The target was a GNAT family N-acetyltransferase from unclassified Caudoviricetes.

Target sequence: MKIAITKYANALFSPAWKHMPEAYVELFKNTDNHEGFRFPQDDNEFCFVATRHDDLTKVLGFLVAYDWRSVNTYISVAYTLPEFRKLGIHTALFNALKDDCLKRNIHTIHSSVHANNVEAVAAMEKQGRIFGSRNVRYDLLVGHEPTMVEVKDELKGYL

Starting minibinder sequence: SEENLEELFEVIEVNAKALSKFFGVDEEEIFNFLLEQLEKGVNVDELIEAMKEFVGADPDTSQLVEALMKHLMELYKRLMQ

Here is the predicted structure of the unmutated complex.
């Protein structure tokens, strides 16, 4: 199957918009920690959309990213439709991002993965990507009832 | 316009399908609920809270509802401009 990769300056104005709710559901199901879960929707998010070469409306997968600081790009989400997985589409999307970033003098492409997603970590290392940092947390409310704090009106004025 | 209305129904449909698949609520019921909420002119926060109750979201799954409703409302606002 021949594919085309097309860049869109705004992900919401791309053919990928129709597939974002499905992607949200799958990403949510495959993540065991949902604190702060969100799908970025800013106007500054561009995307690459993989389609059949002969029909730009036949979406196979997409990659959404945005520029961060002067020479960095961050991948918000990468998704390949279930029926088109293991066909090299994710690699093609990532390579298109790399080529675009080189042309724009971007120095580093960033992404995040949950530490317990060992398969994704291994795939990223195979791509030559490096693990730079880990997010660590302590869950204060595990096994405890939340404490409700009433903020008095006088104190609210100083916050 | 007729083209914007068709896109609006598609936006509602893709979100209703996603919510139905995850929460197990009938897709048509979700579709009609979303359409009713948008016709009432609810804001995004009102839509999130109404949908959480409609599908029976708990504190964890509420985060998925928020993401989906924010996506829907951003597209809706652009279609109605």

All structures and changes in binding described here were computed predictions, not laboratory measurements.

## Mutant 1: positions 60, 75 and 78

Relative to the starting design, the binder swaps Asp60Ser, Leu75Ala and Arg78Met weakened the predicted association. All three lay in helix 4. Ser60 lost the hydrogen bond to the target's His34, Ala75 no longer reached its Leu12 and Trp17, and Met78 kept packing on its Phe13 but gave up the salt bridge to Asp43. Any of these losses could have contributed.

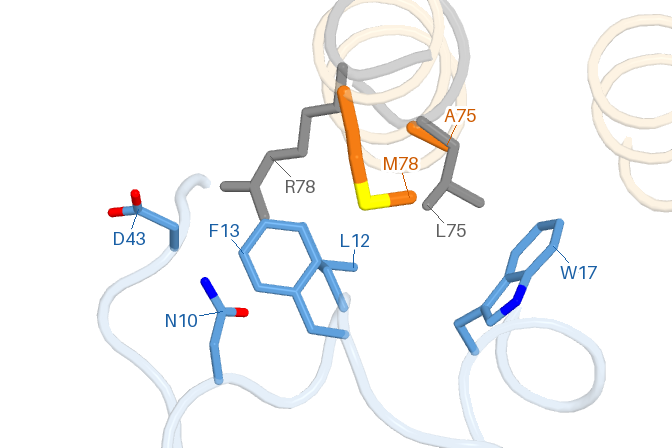
Arg78Met and Leu75Ala near target Leu12, Phe13, Trp17 and Asp43, with old side chains in gray, new ones in orange and target residues in blue. Dashes in these pictures mark polar contacts in a single prediction; the text goes by what most predictions agree on, which may be fewer bonds.

## Mutant 2: positions 18 and 64

Put simply, Ala18Phe with Leu64Trp made the binder stick far less tightly in the prediction. Ala18, in helix 1, had rested against the target's Pro21, and Leu64, in helix 4, against its Tyr24, Val25 and Phe28. The mutant could not be placed reliably, perhaps because one or both rings were too bulky for these sites.

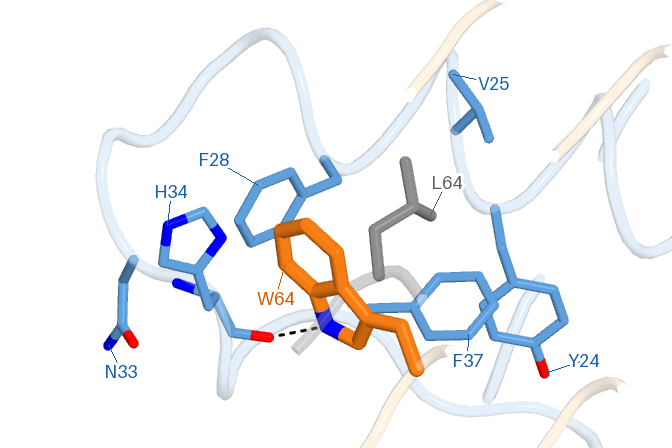
Leu64Trp near target Tyr24, Val25 and Phe28.

## Mutant 3: positions 71 and 74

With His71Gln and Glu74Arg in place, the binder was predicted to outbind the starting design, and it became the running best. Gln71 traded histidine's contacts with the target's Met20 and Pro21 for one with Leu12, and hydrogen-bonded to Tyr24. Arg74 still lay against target Leu12, but added a salt bridge to Asp43 and a hydrogen bond to the Gln41 backbone. A positive charge plausibly suited this acidic loop, although neither swap was tested alone.

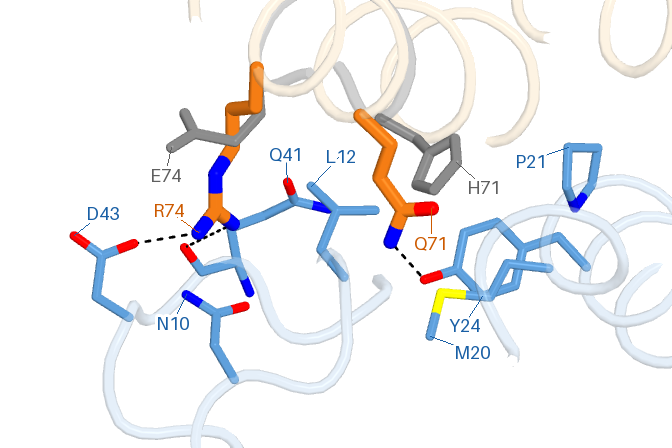
His71Gln and Glu74Arg among target Leu12, Tyr24, Gln41 and Asp43.

## Mutant 4: positions 68, 70 and 74

This mutant carried Leu68Lys, Lys70Pro and Arg74Asn, and fell far below the running best in predicted binding. No dependable complex emerged. Lysine put a charge where leucine had met the target's Pro21 and Tyr24, proline risked distorting helix 4, and asparagine could not form a salt bridge with target Asp43.

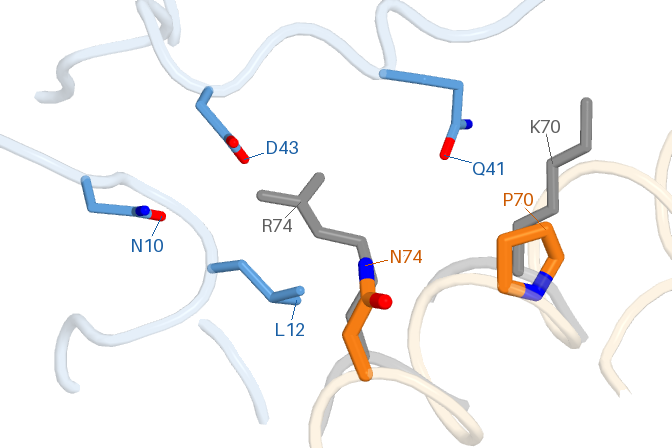
Arg74Asn and Lys70Pro, overlaid on the earlier design's pose, near target Leu12, Gln41 and Asp43.

## Mutant 5: position 67

For Ala67Ile, predicted binding stayed about the same, and the swap was set aside. Alanine had touched the target's Phe39, and the larger isoleucine also reached Tyr24. However, the binder's Arg74 lost its hydrogen bond to the target's Gln41 backbone, possibly offsetting the extra packing.

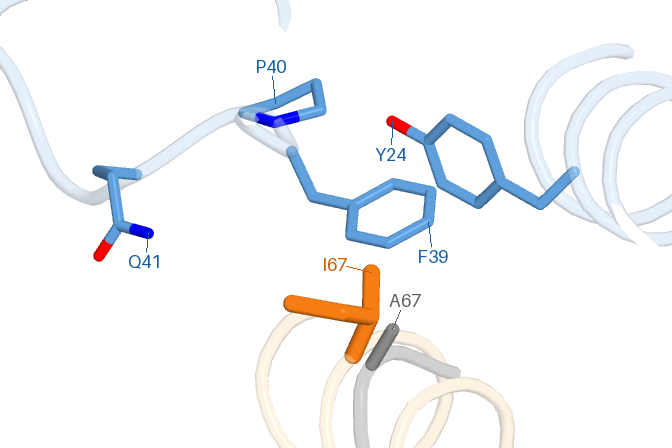
Ala67Ile beside target Tyr24 and Phe39.

## Mutant 6: positions 15, 21 and 67

Relative to the running best, Asn15His, Lys21Glu and Ala67Ile strengthened the predicted association, and all three were carried forward. In helix 1, His15 lay against the target's Pro21, as asparagine had. The binder's Lys21 had grazed the like-charged target Lys29, whereas Glu21 formed a salt bridge with it and packed on Val25. Since Ala67Ile alone had changed little, the gain probably required a helix 1 swap, with the charge reversal the clearer candidate.

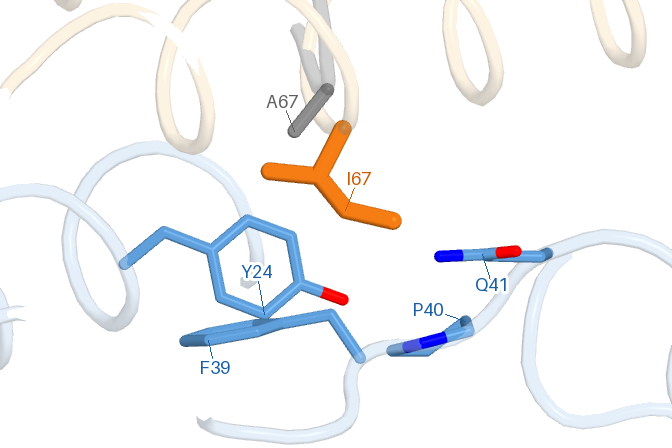
Ala67Ile among target Tyr24, Phe39, Pro40 and Gln41.

## Mutant 7: position 66

The single swap Glu66Lys was predicted to make the binder stick more tightly, giving a new running best. Glutamate at this helix 4 position had made no lasting contact, but lysine hydrogen-bonded to the target's Gln41. Its long side chain and amino group, a hydrogen-bond donor, apparently suited that polar loop.

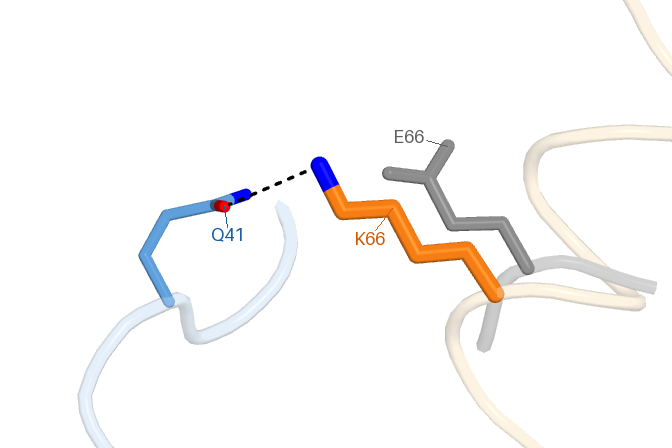
Glu66Lys beside target Gln41.

## Mutant 8: positions 14, 64 and 78

With Val14Arg, Leu64Met and Arg78Leu in place, the modelled binder greatly underperformed the running best. Arg14 gained a hydrogen bond to the target's Lys18 backbone but lost valine's contact with Pro21. Met64 kept leucine's partners, and Leu78 added target Leu12 to Phe13. Elsewhere, the binder's Ile67 lost target Phe28, and its Asp60 lost Asn33 and the His34 backbone. These modest shifts did not readily explain so large a drop.

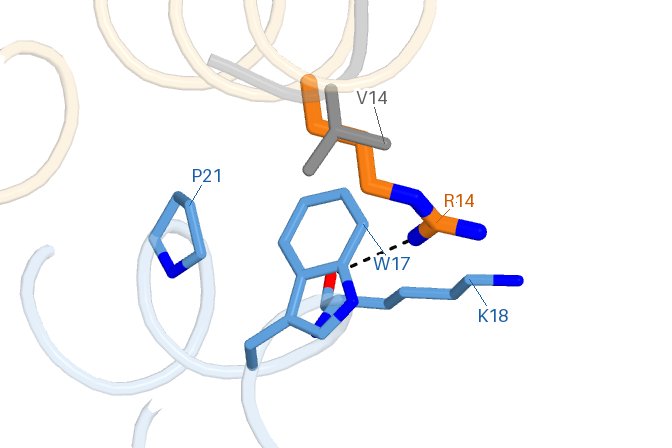
Val14Arg near target Trp17, Lys18 and Pro21.

## Mutant 9: positions 10 and 75

The binder carrying Glu10Lys and Leu75Met roughly matched the running best in predicted binding and was not retained. Lys10 still packed on the target's Trp17, but a salt bridge to Lys18 gave way to neighbouring like charges. Met75 held target Leu12 and Trp17 while losing Phe13. The salt bridge therefore seemed dispensable, and methionine an adequate substitute for leucine here.

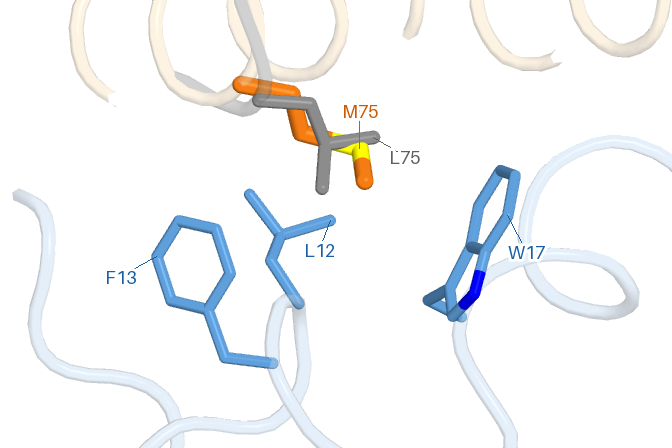
Leu75Met against target Leu12, Phe13 and Trp17.

## Mutant 10: positions 64, 66 and 74

For Leu64Gly, Lys66His and Arg74Ile, predicted binding went down. Glycine, which also tends to destabilize helices, abandoned the target's Tyr24 and Val25 and only brushed Phe28. His66 lost the hydrogen bond to target Gln41, while Ile74 packed on Leu12 and Phe13 but forfeited the Asp43 salt bridge. The added nonpolar contact apparently could not cover these losses.

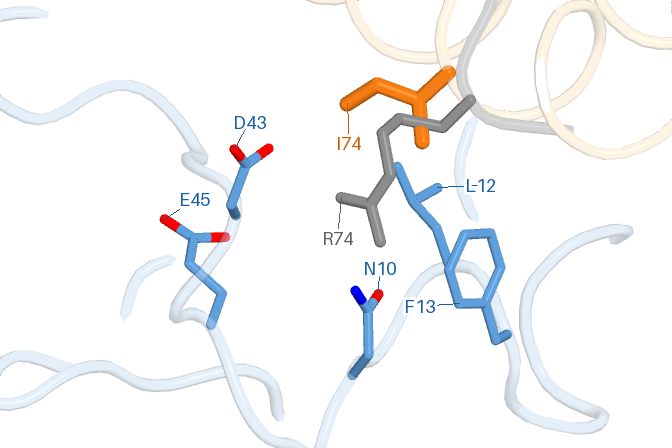
Arg74Ile near target Leu12, Phe13 and Asp43.

## Mutant 11: position 67

Relative to the running best, Ile67Phe weakened the predicted association. The ring kept the target's Tyr24 and Phe39 but exchanged Phe28 for Pro40. The binder's Gln63 also lost target Phe28, and its Asp60 lost Asn33 and the His34 backbone. A site that had accepted alanine and isoleucine may have been too tight for phenylalanine.

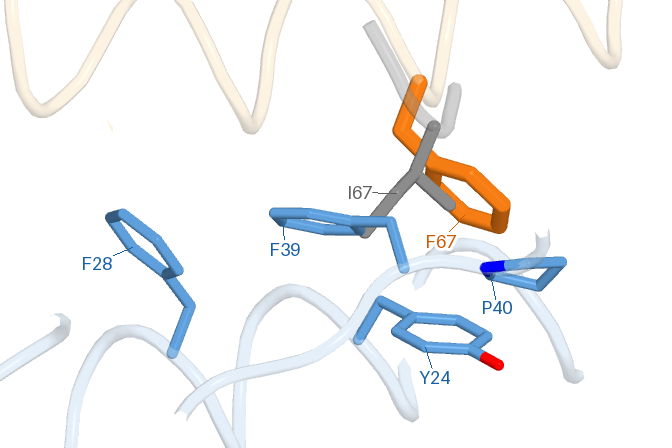
Ile67Phe among target Tyr24, Phe28, Phe39 and Pro40.

## Mutant 12: positions 63 and 71

Together, Gln63Lys and Gln71His were predicted to make the binder stick less tightly. Lys63 left the target's Phe28 for His34 and a salt bridge with Glu35. The restored His71 left target Leu12 and returned to Met20, Pro21 and Tyr24. The binder's Asp60 again lost contacts with the target's Asn33 and His34, but no clear cause stood out.

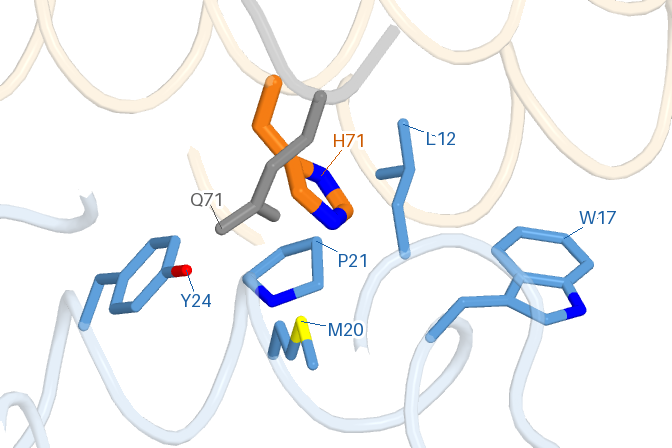
Gln71His near target Leu12, Met20, Pro21 and Tyr24.

## Mutant 13: position 14

With Val14Glu in place, the binder appeared to match the running best in predicted binding, and valine was kept. Glutamate packed on the target's Trp17 and Lys18 but not Pro21. Losing that contact was thus tolerated, and probably did not by itself explain the drop in mutant 8.

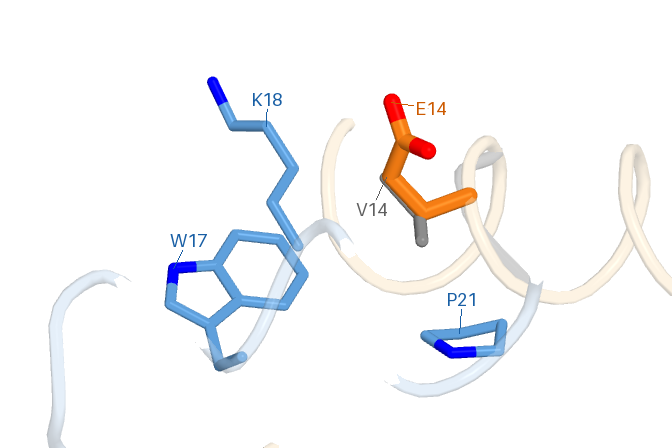
Val14Glu near target Trp17, Lys18 and Pro21.

## Mutant 14: positions 10, 60 and 64

This mutant, carrying Glu10Asp, Asp60Leu and Leu64Met, underperformed the running best in predicted binding. The shorter Asp10 kept the salt bridge to the target's Lys18 but lost Trp17, and Leu60 packed on His34 without aspartate's hydrogen bonds. Met64 retained leucine's partners, yet the binder's Ile67 lost target Phe28, as in mutant 8. Methionine may have disturbed this packing, though it was never tested alone.

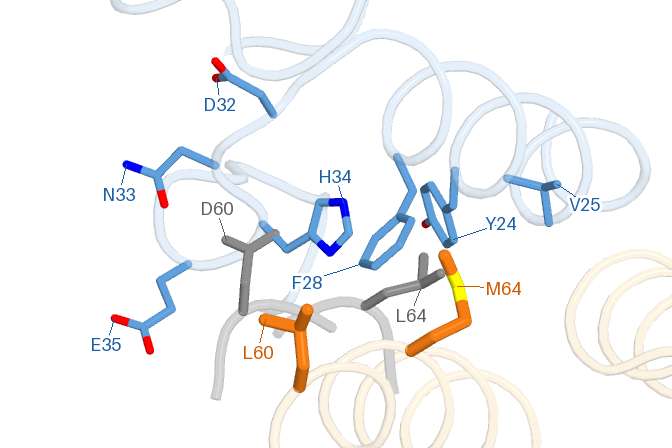
Leu64Met and Asp60Leu near target Tyr24, Val25, Phe28 and His34.

## Mutant 15: position 60

For Asp60Gly, predicted binding was essentially unchanged, and the swap was not kept. Glycine gave up both hydrogen bonds to the target's His34 and the contact with Asn33, only skimming Phe28 and Asp32. Those interactions therefore seemed to contribute little, making their loss an unlikely explanation for earlier declines.

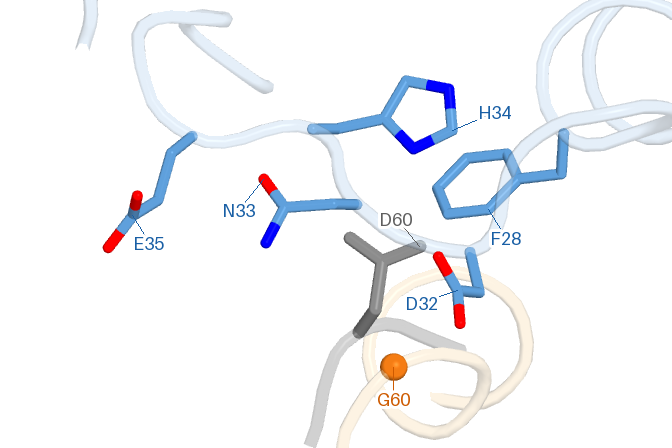
Asp60Gly near target Phe28, Asp32, Asn33 and His34.

## Mutant 16: positions 22, 60 and 78

Relative to the running best, Phe22Tyr, Asp60Ser and Arg78Leu did not appreciably alter the predicted association. Tyr22 preserved phenylalanine's packing on the target's Val25, Phe28 and Lys29. Ser60 made only glancing contacts, and Leu78 lay against target Phe13 as arginine had. This tolerance at positions 60 and 78 pointed, indirectly, to Leu75Ala as the costly swap in mutant 1.

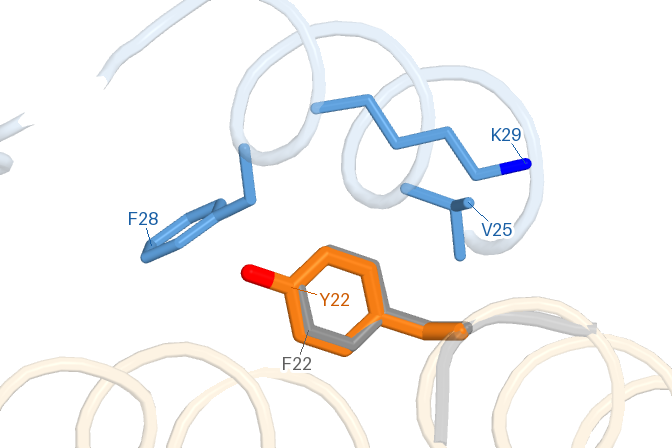
Phe22Tyr against target Val25, Phe28 and Lys29.

Mutant 7 was the best design overall, combining Asn15His, Lys21Glu, Glu66Lys, Ala67Ile, His71Gln and Glu74Arg. It had a confidently modelled interface and was predicted to bind far better than the starting design.

Final sequence: SEENLEELFEVIEVHAKALSEFFGVDEEEIFNFLLEQLEKGVNVDELIEAMKEFVGADPDTSQLVKILMKQLMRLYKRLMQ

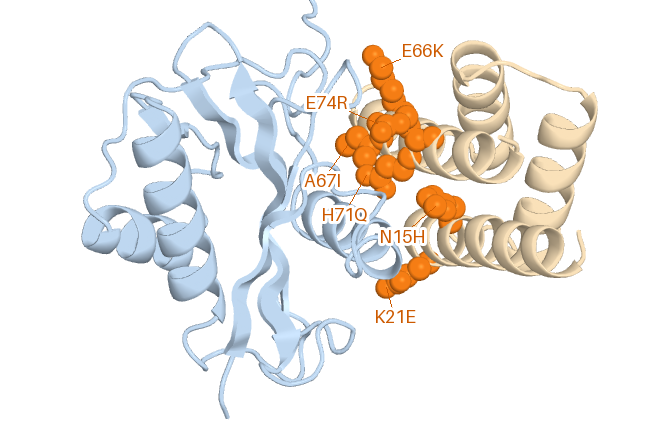
The final complex, with the target in pale blue, the binder in pale orange and side chains that differ from the start as orange spheres.

Overall, the predictions favored a binder whose helices 1 and 4 covered the target's nonpolar surface with closely fitting side chains. Binder Ala18 and Leu68 met target Pro21, while Phe22 (or tyrosine), Leu64 and Ile67 shared the patch formed by Tyr24, Val25, Phe28 and Phe39. Leucine or methionine at binder position 75 covered target Leu12 and Trp17.

Around this core, the predictions favored complementary polar groups: binder Lys66 for target Gln41 and, on evidence from combined swaps, Arg74 for Asp43 and Glu21 for Lys29, alongside Gln71 and His15. Binder positions 10, 14, 60 and 78 tolerated some substitution. Phenylalanine at 67 was disfavored on its own. Combinations that replaced Leu64, shrank Leu75, removed Arg74, or introduced Phe18, Arg14, Lys68 or Pro70 also lowered predicted binding, although the individual swaps could not be blamed with certainty.